A protein surface that mixes hydrophobic side chains with charged and polar ones poses a chemical problem: a binder must cover the former without stripping water from the latter and offering nothing in return. The site considered here, on a bacterial multi-ubiquitin domain-containing protein, was such a surface, with isoleucines set among amides and charged groups on strands and loops.

Target sequence: MAEQRPESKDGKFTYKVNGTQFDSKSEFLTAREILEMAAKASVIPGKPDEYYLQGDKRRYKDDDKIDLQEDNIFITIPNTPTPVASRNRV

Starting binder, a helical minibinder of 93 residues: DEEEEEEEEEKRRKRKERKKEIRLMILYYFQQFEHLFDRLLESSDDENFRRFKKLLGKAMRFYRRNHDRMSEEQREELLSMFENFARILLRLQ

Predicted structure:
């Protein structure tokens, strides 16, 4: 049995967010889905809607569909300036 | 021998993926420091100060665990960032 293809066995695909590893049964996830899993695992301190997902090739947000075979290592970036930064206090 | 070649290719793939992760984590720490430093300058309360110190500690541990997999340029950028923020942090105390 020489078919050692790296992915489609059992449909398990791995990815990382901020250095923490996650598993997916699907090759494709939206950025929202990935951020939801990160929030559930306490990898981000806020709600998923507050972040962009930065991959190696580009940024993702909301319903952007991500092919985990192309991009599977991500970090989170807050998607707006903080309320403290937008106040007129300096 | 074919098995050895496949092991060597897998090692190369793992090294490439680790380097990609290191690049992204460096970007992550730079962005986190910028964001939290701005908050600390606007409000130097104990909670913001503690969060900044904790982030610096995490980033320094990441460096120590991974510096041998970084380029010289990446190491210099991180060490310079650590020195600068640690110095500023001491003056804000």
């Amino acid at each position: 049995m020489a078919e050692q293809r790296p992915e489609s066995k059992d449909g398990k695909f791995t990815y990382k967010v901020n250095g923490t590893q996650f598993d997916s049964k699907s090759e494709f996830l939206t950025a929202r889905e990935i951020l939801e899993m990160a929030a559930k695992a306490s990898v981000i301190p806020g709600k998923p809607d507050e972040y962009y997902l930065q991959g190696d090739k580009r940024r993702y947000k909301d319903d952007d569909k991500i092919d985990l075979q192309e991009d599977n290592i991500f970090i989170t970036i807050p998607n707006t300036p903080t309320p403290v930064a937008s106040r007129n206090r300096v | 021998d074919e098995e050895e070649e496949e092991e060597e290719e897998e090692k190369r793939r793992k090294r490439k993926e680790r380097k990609k992760e290191i690049r992204l984590m460096i970007l992550y720490y730079f962005q986190q420091f910028e964001h939290l430093f701005d908050r600390l300058l606007e409000s130097s309360d104990d909670e913001n100060f503690r969060r900044f110190k904790k982030l610096l500690g995490k980033a320094m541990r990441f460096y120590r665990r991974n510096h041998d997999r970084m380029s010289e340029e990446q190491r210099e950028e991180l060490l310079s960032m650590f020195e600068n923020f640690a110095r500023i942090l001491l003056r804000l105390q």

The binder met the site through its first helix. Its L24, L27 and Y28 lay against target I75, while its E21 and R23 formed salt bridges with target K16 and D56, respectively. All structures and effects described here came from computation, and none from experiment. Each design was made from the running best, initially the starting binder, and edits always refer to binder residues.

## Design 1

The first design was E6->D + E17->L + Y28->N. Binder E6 had no lasting contact, E17 grazed target N72 and I73, and Y28 rested against target N18 and I75. Once these edits were made, the predicted interaction was severely undermined, and the binder could not be placed reliably. Asparagine probably covered I75 poorly, although the three edits could not be separated.

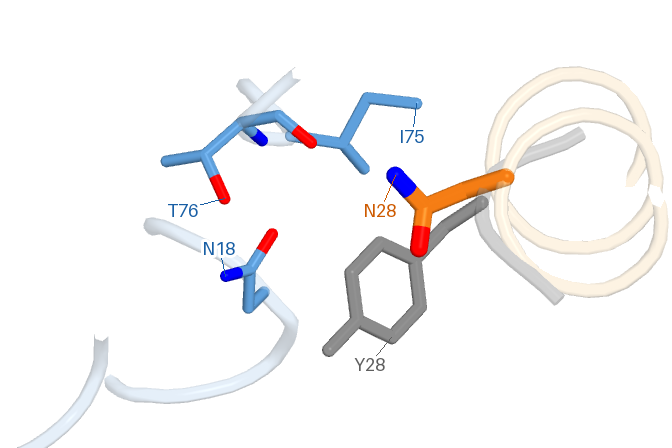
Y28->N overlaid on the earlier pose near target N18, I75 and T76, with the old side chain gray, the new one orange and target residues blue. Each close-up shows one of several predicted models, with close polar atoms joined by dashes; the description keeps to bonds found in a majority of the models.

## Design 2

L24->Y + Y28->K + H35->S followed. Binder L24 sat among target G55, D56, I73 and I75, Y28 adjoined target N18 and I75, and H35 had no regular partner. When introduced into this binder, the edits greatly impaired predicted binding, leaving no credible pose. Tyrosine may have fitted the leucine's space badly, and lysine brought charge beside a hydrophobic residue.

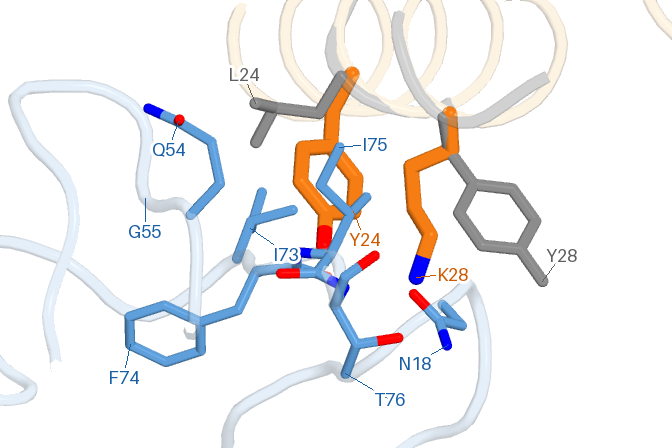
L24->Y + Y28->K overlaid on the earlier pose near target N18, G55, I73 and I75.

## Design 3

In E21->L + L27->I + E42->V, binder E21 had paired with target K16 and touched I73, L27 had met target I75, and E42 had been free of the target. In comparison to the running best, this binder showed a large predicted loss of affinity and an uncertain placement. Removal of the salt bridge was one plausible cause, and the lower helix propensity of the β-branched replacements another.

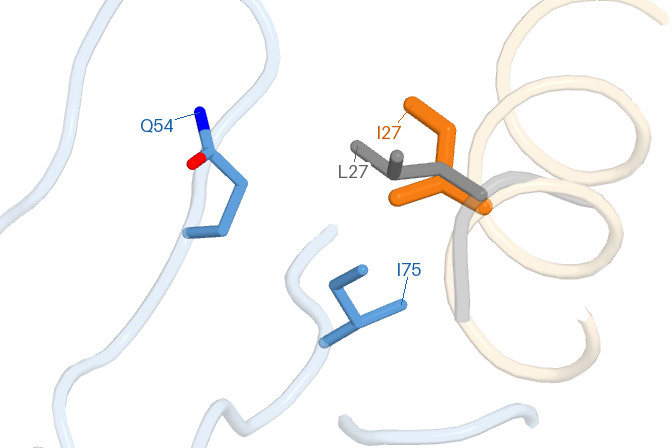
L27->I overlaid on the earlier pose beside target Q54 and I75.

## Design 4

This design combined K16->R + E17->Q + L27->R. Binder K16 made no persistent contact, E17 skimmed target N72 and I73, and L27 touched target I75. Once the edits were made, the modelled interaction was strengthened, and the design became the running best.

Binder Q17 hydrogen-bonded to target N72 and settled against I73. Binder R27 hydrogen-bonded to target Q54 while keeping the I75 contact, as suits a side chain with a hydrocarbon stem and a polar tip. Binder M25 also reached target G19, whereas R16 found no stable partner. The new hydrogen bonds probably contributed, but neither was tested alone.

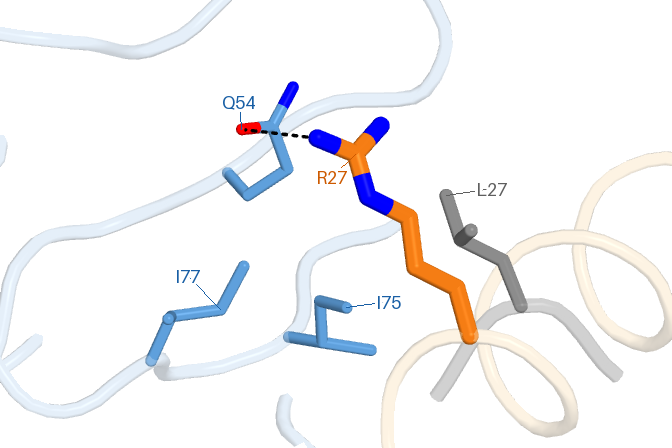
L27->R beside target Q54, I75 and I77.

## Design 5

R13->Y was made alone, at a first-helix position with no sustained target contact. When introduced into this binder, it improved predicted binding and was carried forward. The tyrosine lay against target Q4, R5 and P6, extending the interface to the N-terminal loop. Its ring presumably offered these residues a flat surface, where arginine would have brought a like charge toward R5.

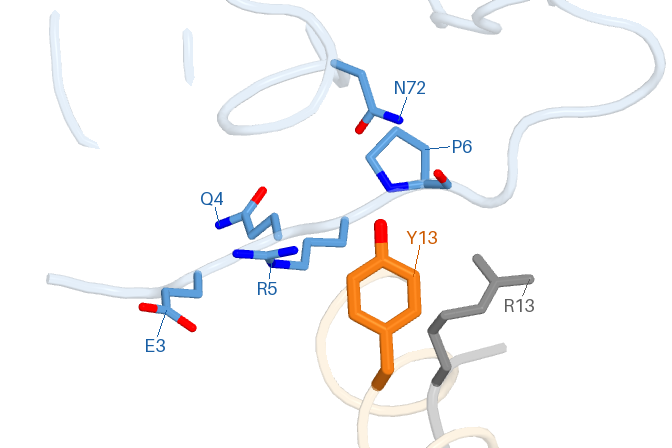
R13->Y beside target Q4, R5 and P6.

## Design 6

D45->T altered a binder loop residue that did not engage the target. In comparison to the running best, the binder carrying it showed essentially no change in predicted affinity. Threonine likewise stayed clear of the interface, and the edit was not kept.

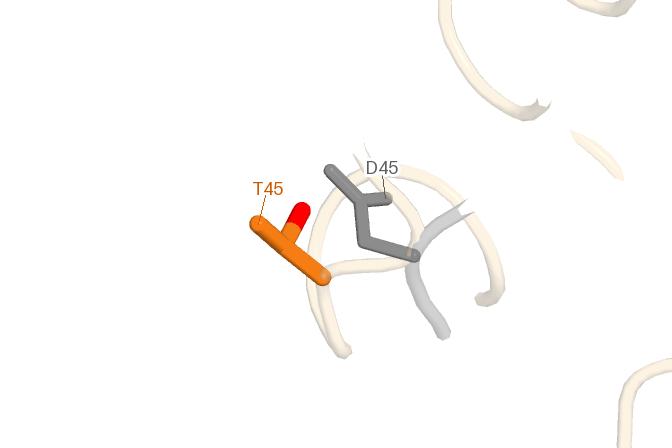
D45->T, with no target residue near enough to draw.

## Design 7

Next came R16->D + Y28->N + Q31->K. Binder R16 now brushed target E3, Y28 covered target N18 and I75, and Q31 rested on target P78. Once these edits were made, the computed interaction was badly undermined, with no dependable pose. The edit shared with design 1, Y28->N, was the natural suspect, though aspartate near target E3 might also have been unfavorable.

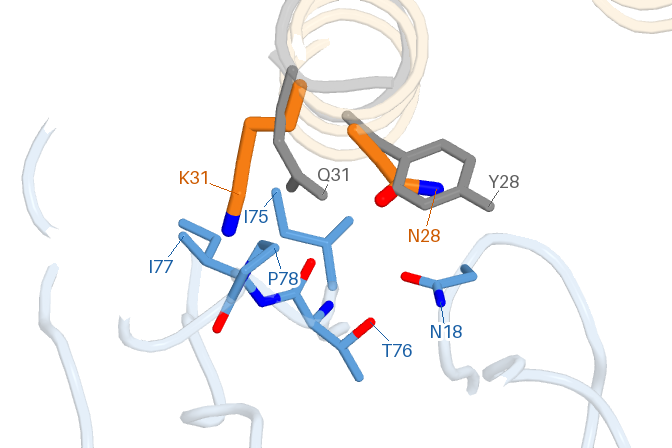
Y28->N + Q31->K overlaid on the earlier pose near target N18, I75, I77 and P78.

## Design 8

Of the residues changed by D1->N + Q31->S + R91->A, only binder Q31 touched the target, at P78. D1 lay at the N-terminus and R91 in the third helix. When introduced into this binder, the edits improved predicted binding, and all three entered the running best. Binder S31 met target I77, while N1 and A91 stayed out of contact. A smaller side chain may have let the helix sit more comfortably, but the contacts did not clearly explain the gain.

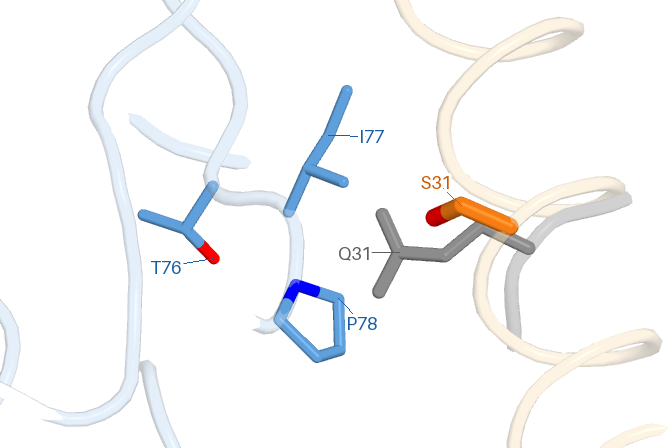
Q31->S beside target T76, I77 and P78.

## Design 9

In E7->S + E9->G + Q32->M, the two binder glutamates had lacked regular partners, and Q32 had only skirted target P78. In comparison to the running best, predicted affinity was about unchanged, and the edits were set aside. Binder M32 lay against target P45 and P78, and G9 grazed target Q4. The added hydrophobic contact may have counted for little, or been offset by placing glycine in a helix.

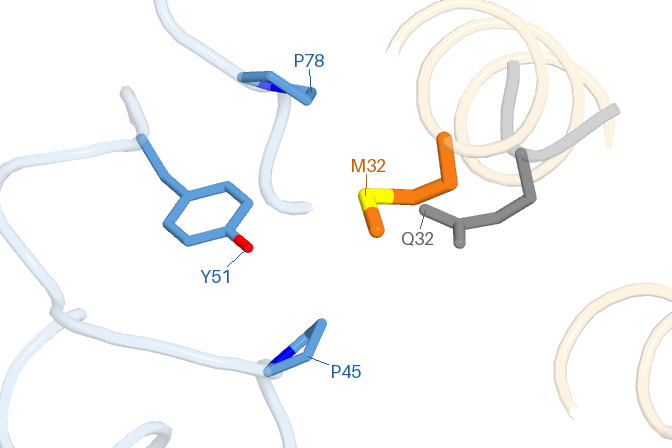
Q32->M beside target P45, Y51 and P78.

## Design 10

Y13->R + K20->R + H35->Y changed binder residues that by now touched target R5, D56 and P78, respectively. Once the edits were made, the predicted interaction was undermined, and the running best stood. Binder R20 and Y35 kept their predecessors' partners, but R13 lost contact with the target. Since the opposite edit had helped on its own in design 5, removal of Y13 was the likeliest cause.

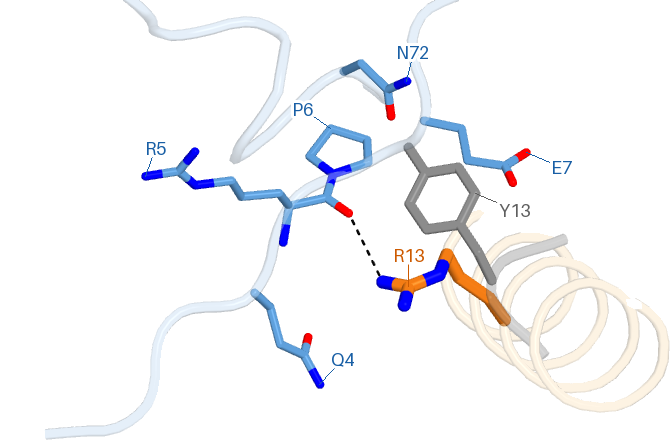
Y13->R near target Q4, R5 and P6.

## Design 11

The edits were R27->L + Y28->Q + Y63->F. Binder R27 hydrogen-bonded to target Q54 and lay along I75 and I77, Y28 met target N18 and I75, and Y63, in the second helix, had no target partner. When introduced into this binder, they sharply impaired modelled binding.

Binder L27 still reached both isoleucines but lost Q54, Q28 kept the tyrosine's neighbors, and F63 remained out of contact. Binder Y13 gained a hydrogen bond to target N72, evidently without compensating. The lost bond to Q54 and the smaller, more polar surface at position 28 could both have mattered.

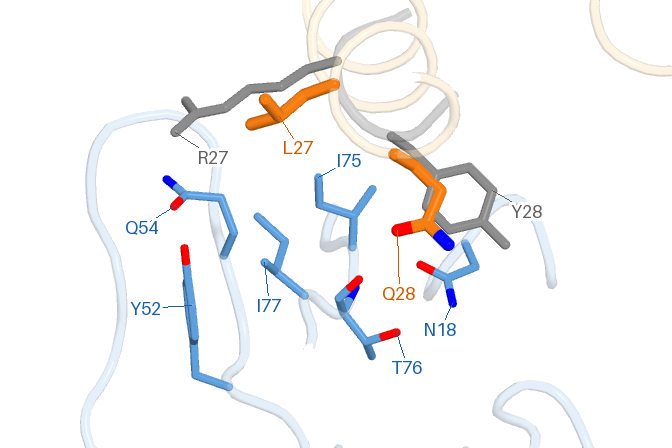
R27->L + Y28->Q beside target N18, Q54, I75 and I77.

## Design 12

E21->N + L24->I + Y28->F replaced the binder's partner for target K16, its leucine among target G55, D56, I73 and I75, and its tyrosine over target N18 and I75. In comparison to the running best, this binder showed a steep predicted loss of affinity and no trustworthy pose. Asparagine could not preserve the salt bridge, which may have sufficed, although leucine's shape and tyrosine's hydroxyl might also have been important.

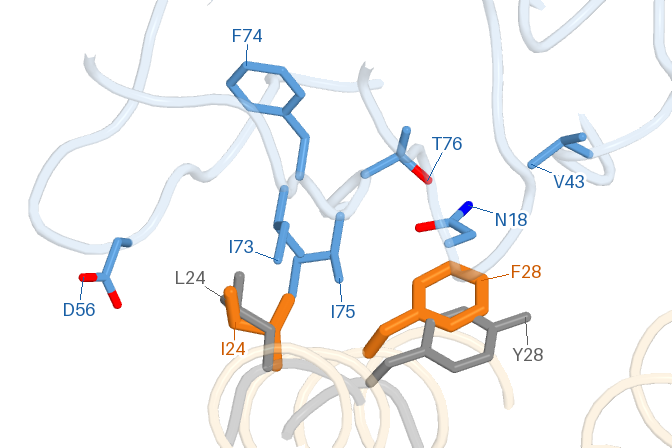
L24->I + Y28->F near target N18, D56, I73 and I75.

## Design 13

Q17->F + M25->F + Y28->L put hydrophobic side chains at three interface positions. Binder Q17 had hydrogen-bonded to target N72 and touched I73, while M25 and Y28 had flanked target N18, with Y28 also on I75. Once the edits were made, the predicted interaction was greatly undermined and the placement became unreliable. Added hydrophobicity apparently could not replace polar bonding and fit among these target amides.

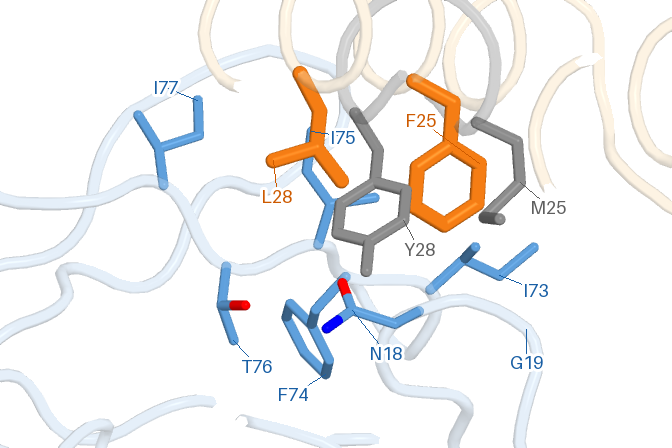
M25->F + Y28->L overlaid on the earlier pose near target N18, G19 and I75.

## Design 14

E47->K reversed a charge in the binder's second helix, at a residue without lasting target contact. When introduced into this binder, it had no appreciable effect on predicted binding and was not retained. The lysine also found no partner, suggesting that charge here mattered little.

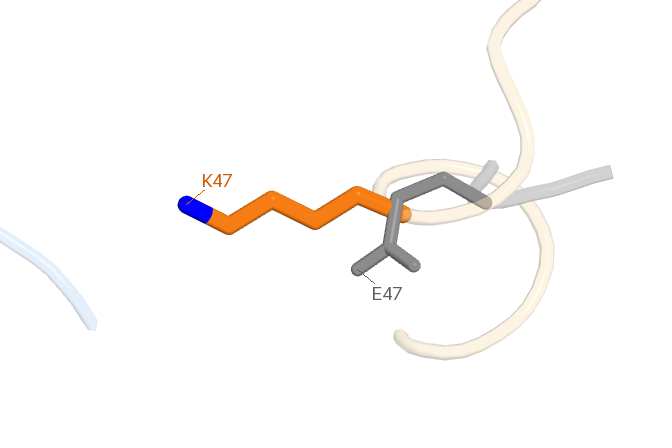
E47->K, with the old binder overlaid on the new pose and no target residue within drawing range.

## Design 15

R16->Y + M25->W + R27->Y introduced aromatic rings. Binder R16 had lightly touched target E3 and Q4, M25 had met target N18, and R27 had spanned target Q54, I75 and I77. In comparison to the running best, the binder showed a large computed loss of affinity, and its pose was unresolved. Rigid rings may have fitted poorly where flexible chains had lain, and arginine's hydrogen bond to Q54 was given up.

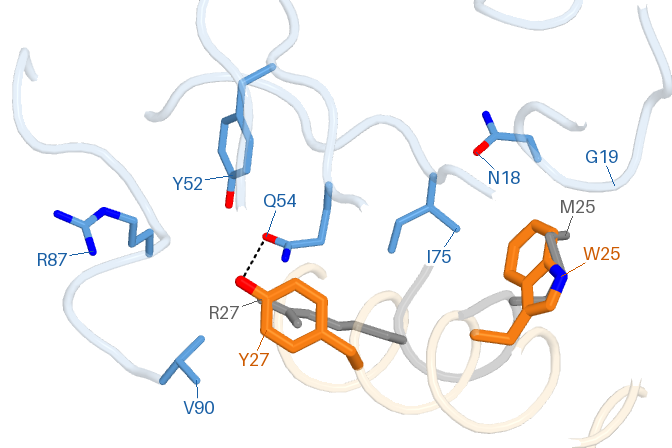
M25->W + R27->Y near target N18, G19, Q54 and I75.

## Design 16

In E9->M + K20->F + Y28->V, binder E9 had been unengaged, K20 had lain against target D56, and Y28 had covered target N18 and I75. Once these edits were made, the predicted interaction was heavily undermined, with no convincing placement. Phenylalanine removed a positive charge beside an aspartate, and valine was probably too short to stand in for tyrosine.

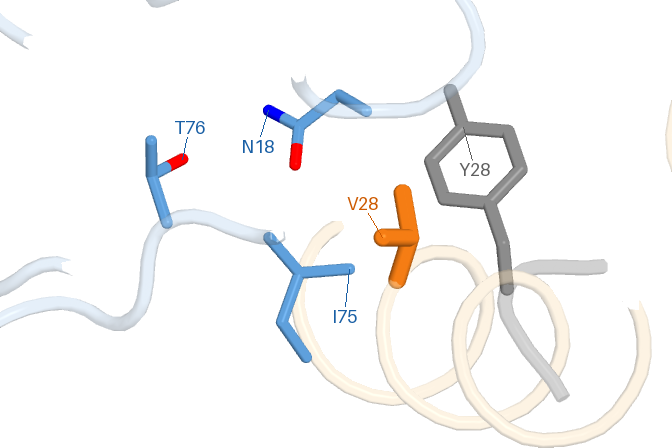
Y28->V near target N18, I75 and T76.

## Design 17

E9->A + R16->F + M25->F changed a binder residue without a partner, one at the fringe of target E3 and Q4, and one against target N18. When introduced into this binder, the edits strongly impaired predicted binding. Binder F25 touched target N18 and G19, F16 grazed target A2, and A9 remained unengaged. These contacts did not account for so large a loss, although it resembled the earlier results with rings at position 25.

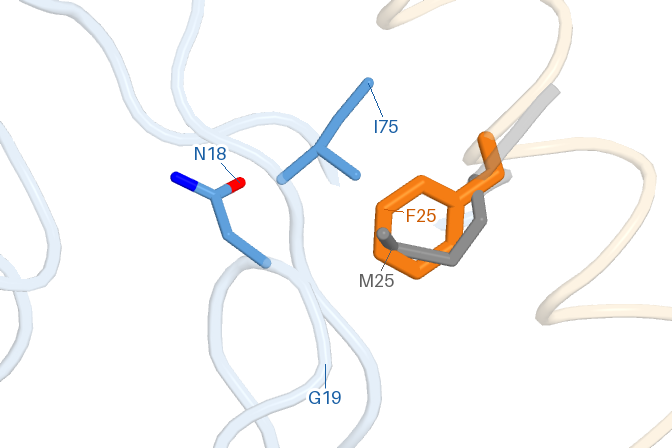
M25->F beside target N18, G19 and I75.

## Design 18

The edits were E9->D + R23->N + L24->E. Binder E9 had no regular contact, R23 formed a salt bridge with target D56, and L24 nestled among target G55, D56, I73 and I75. In comparison to the running best, this binder showed a pronounced loss of predicted affinity. It adopted a different pose, in which none of the new residues held the target. Probably the lost salt bridge, together with a carboxylate beside D56 and the isoleucines, disfavored the original arrangement.

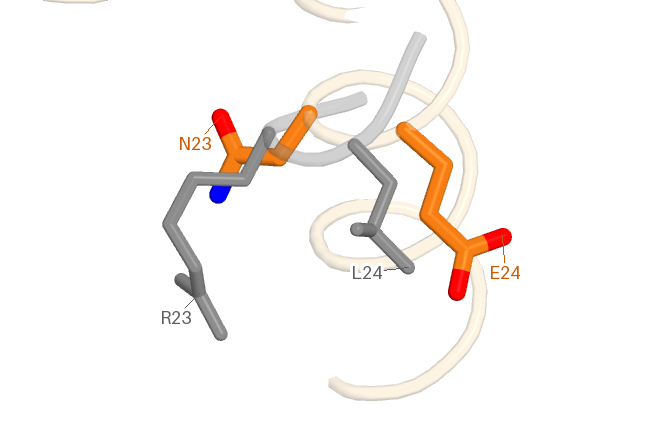
R23->N + L24->E, with the old binder overlaid on the new pose and no target residue close enough to show.

## What the target asked of a binder

The best design overall was design 8, which had accumulated D1->N + R13->Y + K16->R + E17->Q + L27->R + Q31->S + R91->A. Its interface was modelled with confidence, and it was predicted to bind far better than the starting binder.

Final sequence: NEEEEEEEEEKRYKRRQRKKEIRLMIRYYFSQFEHLFDRLLESSDDENFRRFKKLLGKAMRFYRRNHDRMSEEQREELLSMFENFARILLALQ

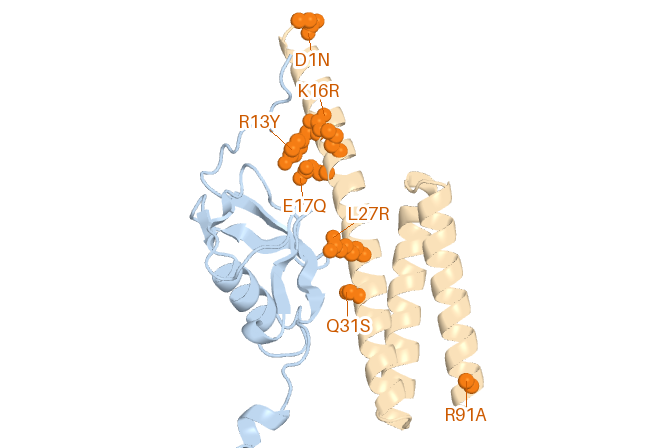
The whole final complex, with the target pale blue, the binder pale orange and side chains differing from the start shown as orange spheres.

The predictions favored a single helix that covered target I73, I75 and I77 while satisfying the polar residues around them. At its center were binder L24 and Y28, with the flexible M25 beside target N18. Every design that replaced any of these fared far worse, though always with accompanying edits. Around this center, the predictions favored complementary charges, with binder E21 facing target K16 and binder K20 and R23 near target D56, and hydrogen bonds from binder Q17 to target N72 and from binder R27 to target Q54.

At the ends of the interface, tyrosine at binder position 13, against target R5, was the only improvement isolated by a single edit. The small S31 beside target I77 had less direct support, and binder H35 rested on target P78. Single edits at the outlying binder positions 45 and 47 made little difference. The predictions argued for avoiding charge or altered shape at position 24, replacement of Y28, aromatic bulk at position 25, and the exchange of salt bridges or hydrogen bonds for hydrophobic surface alone.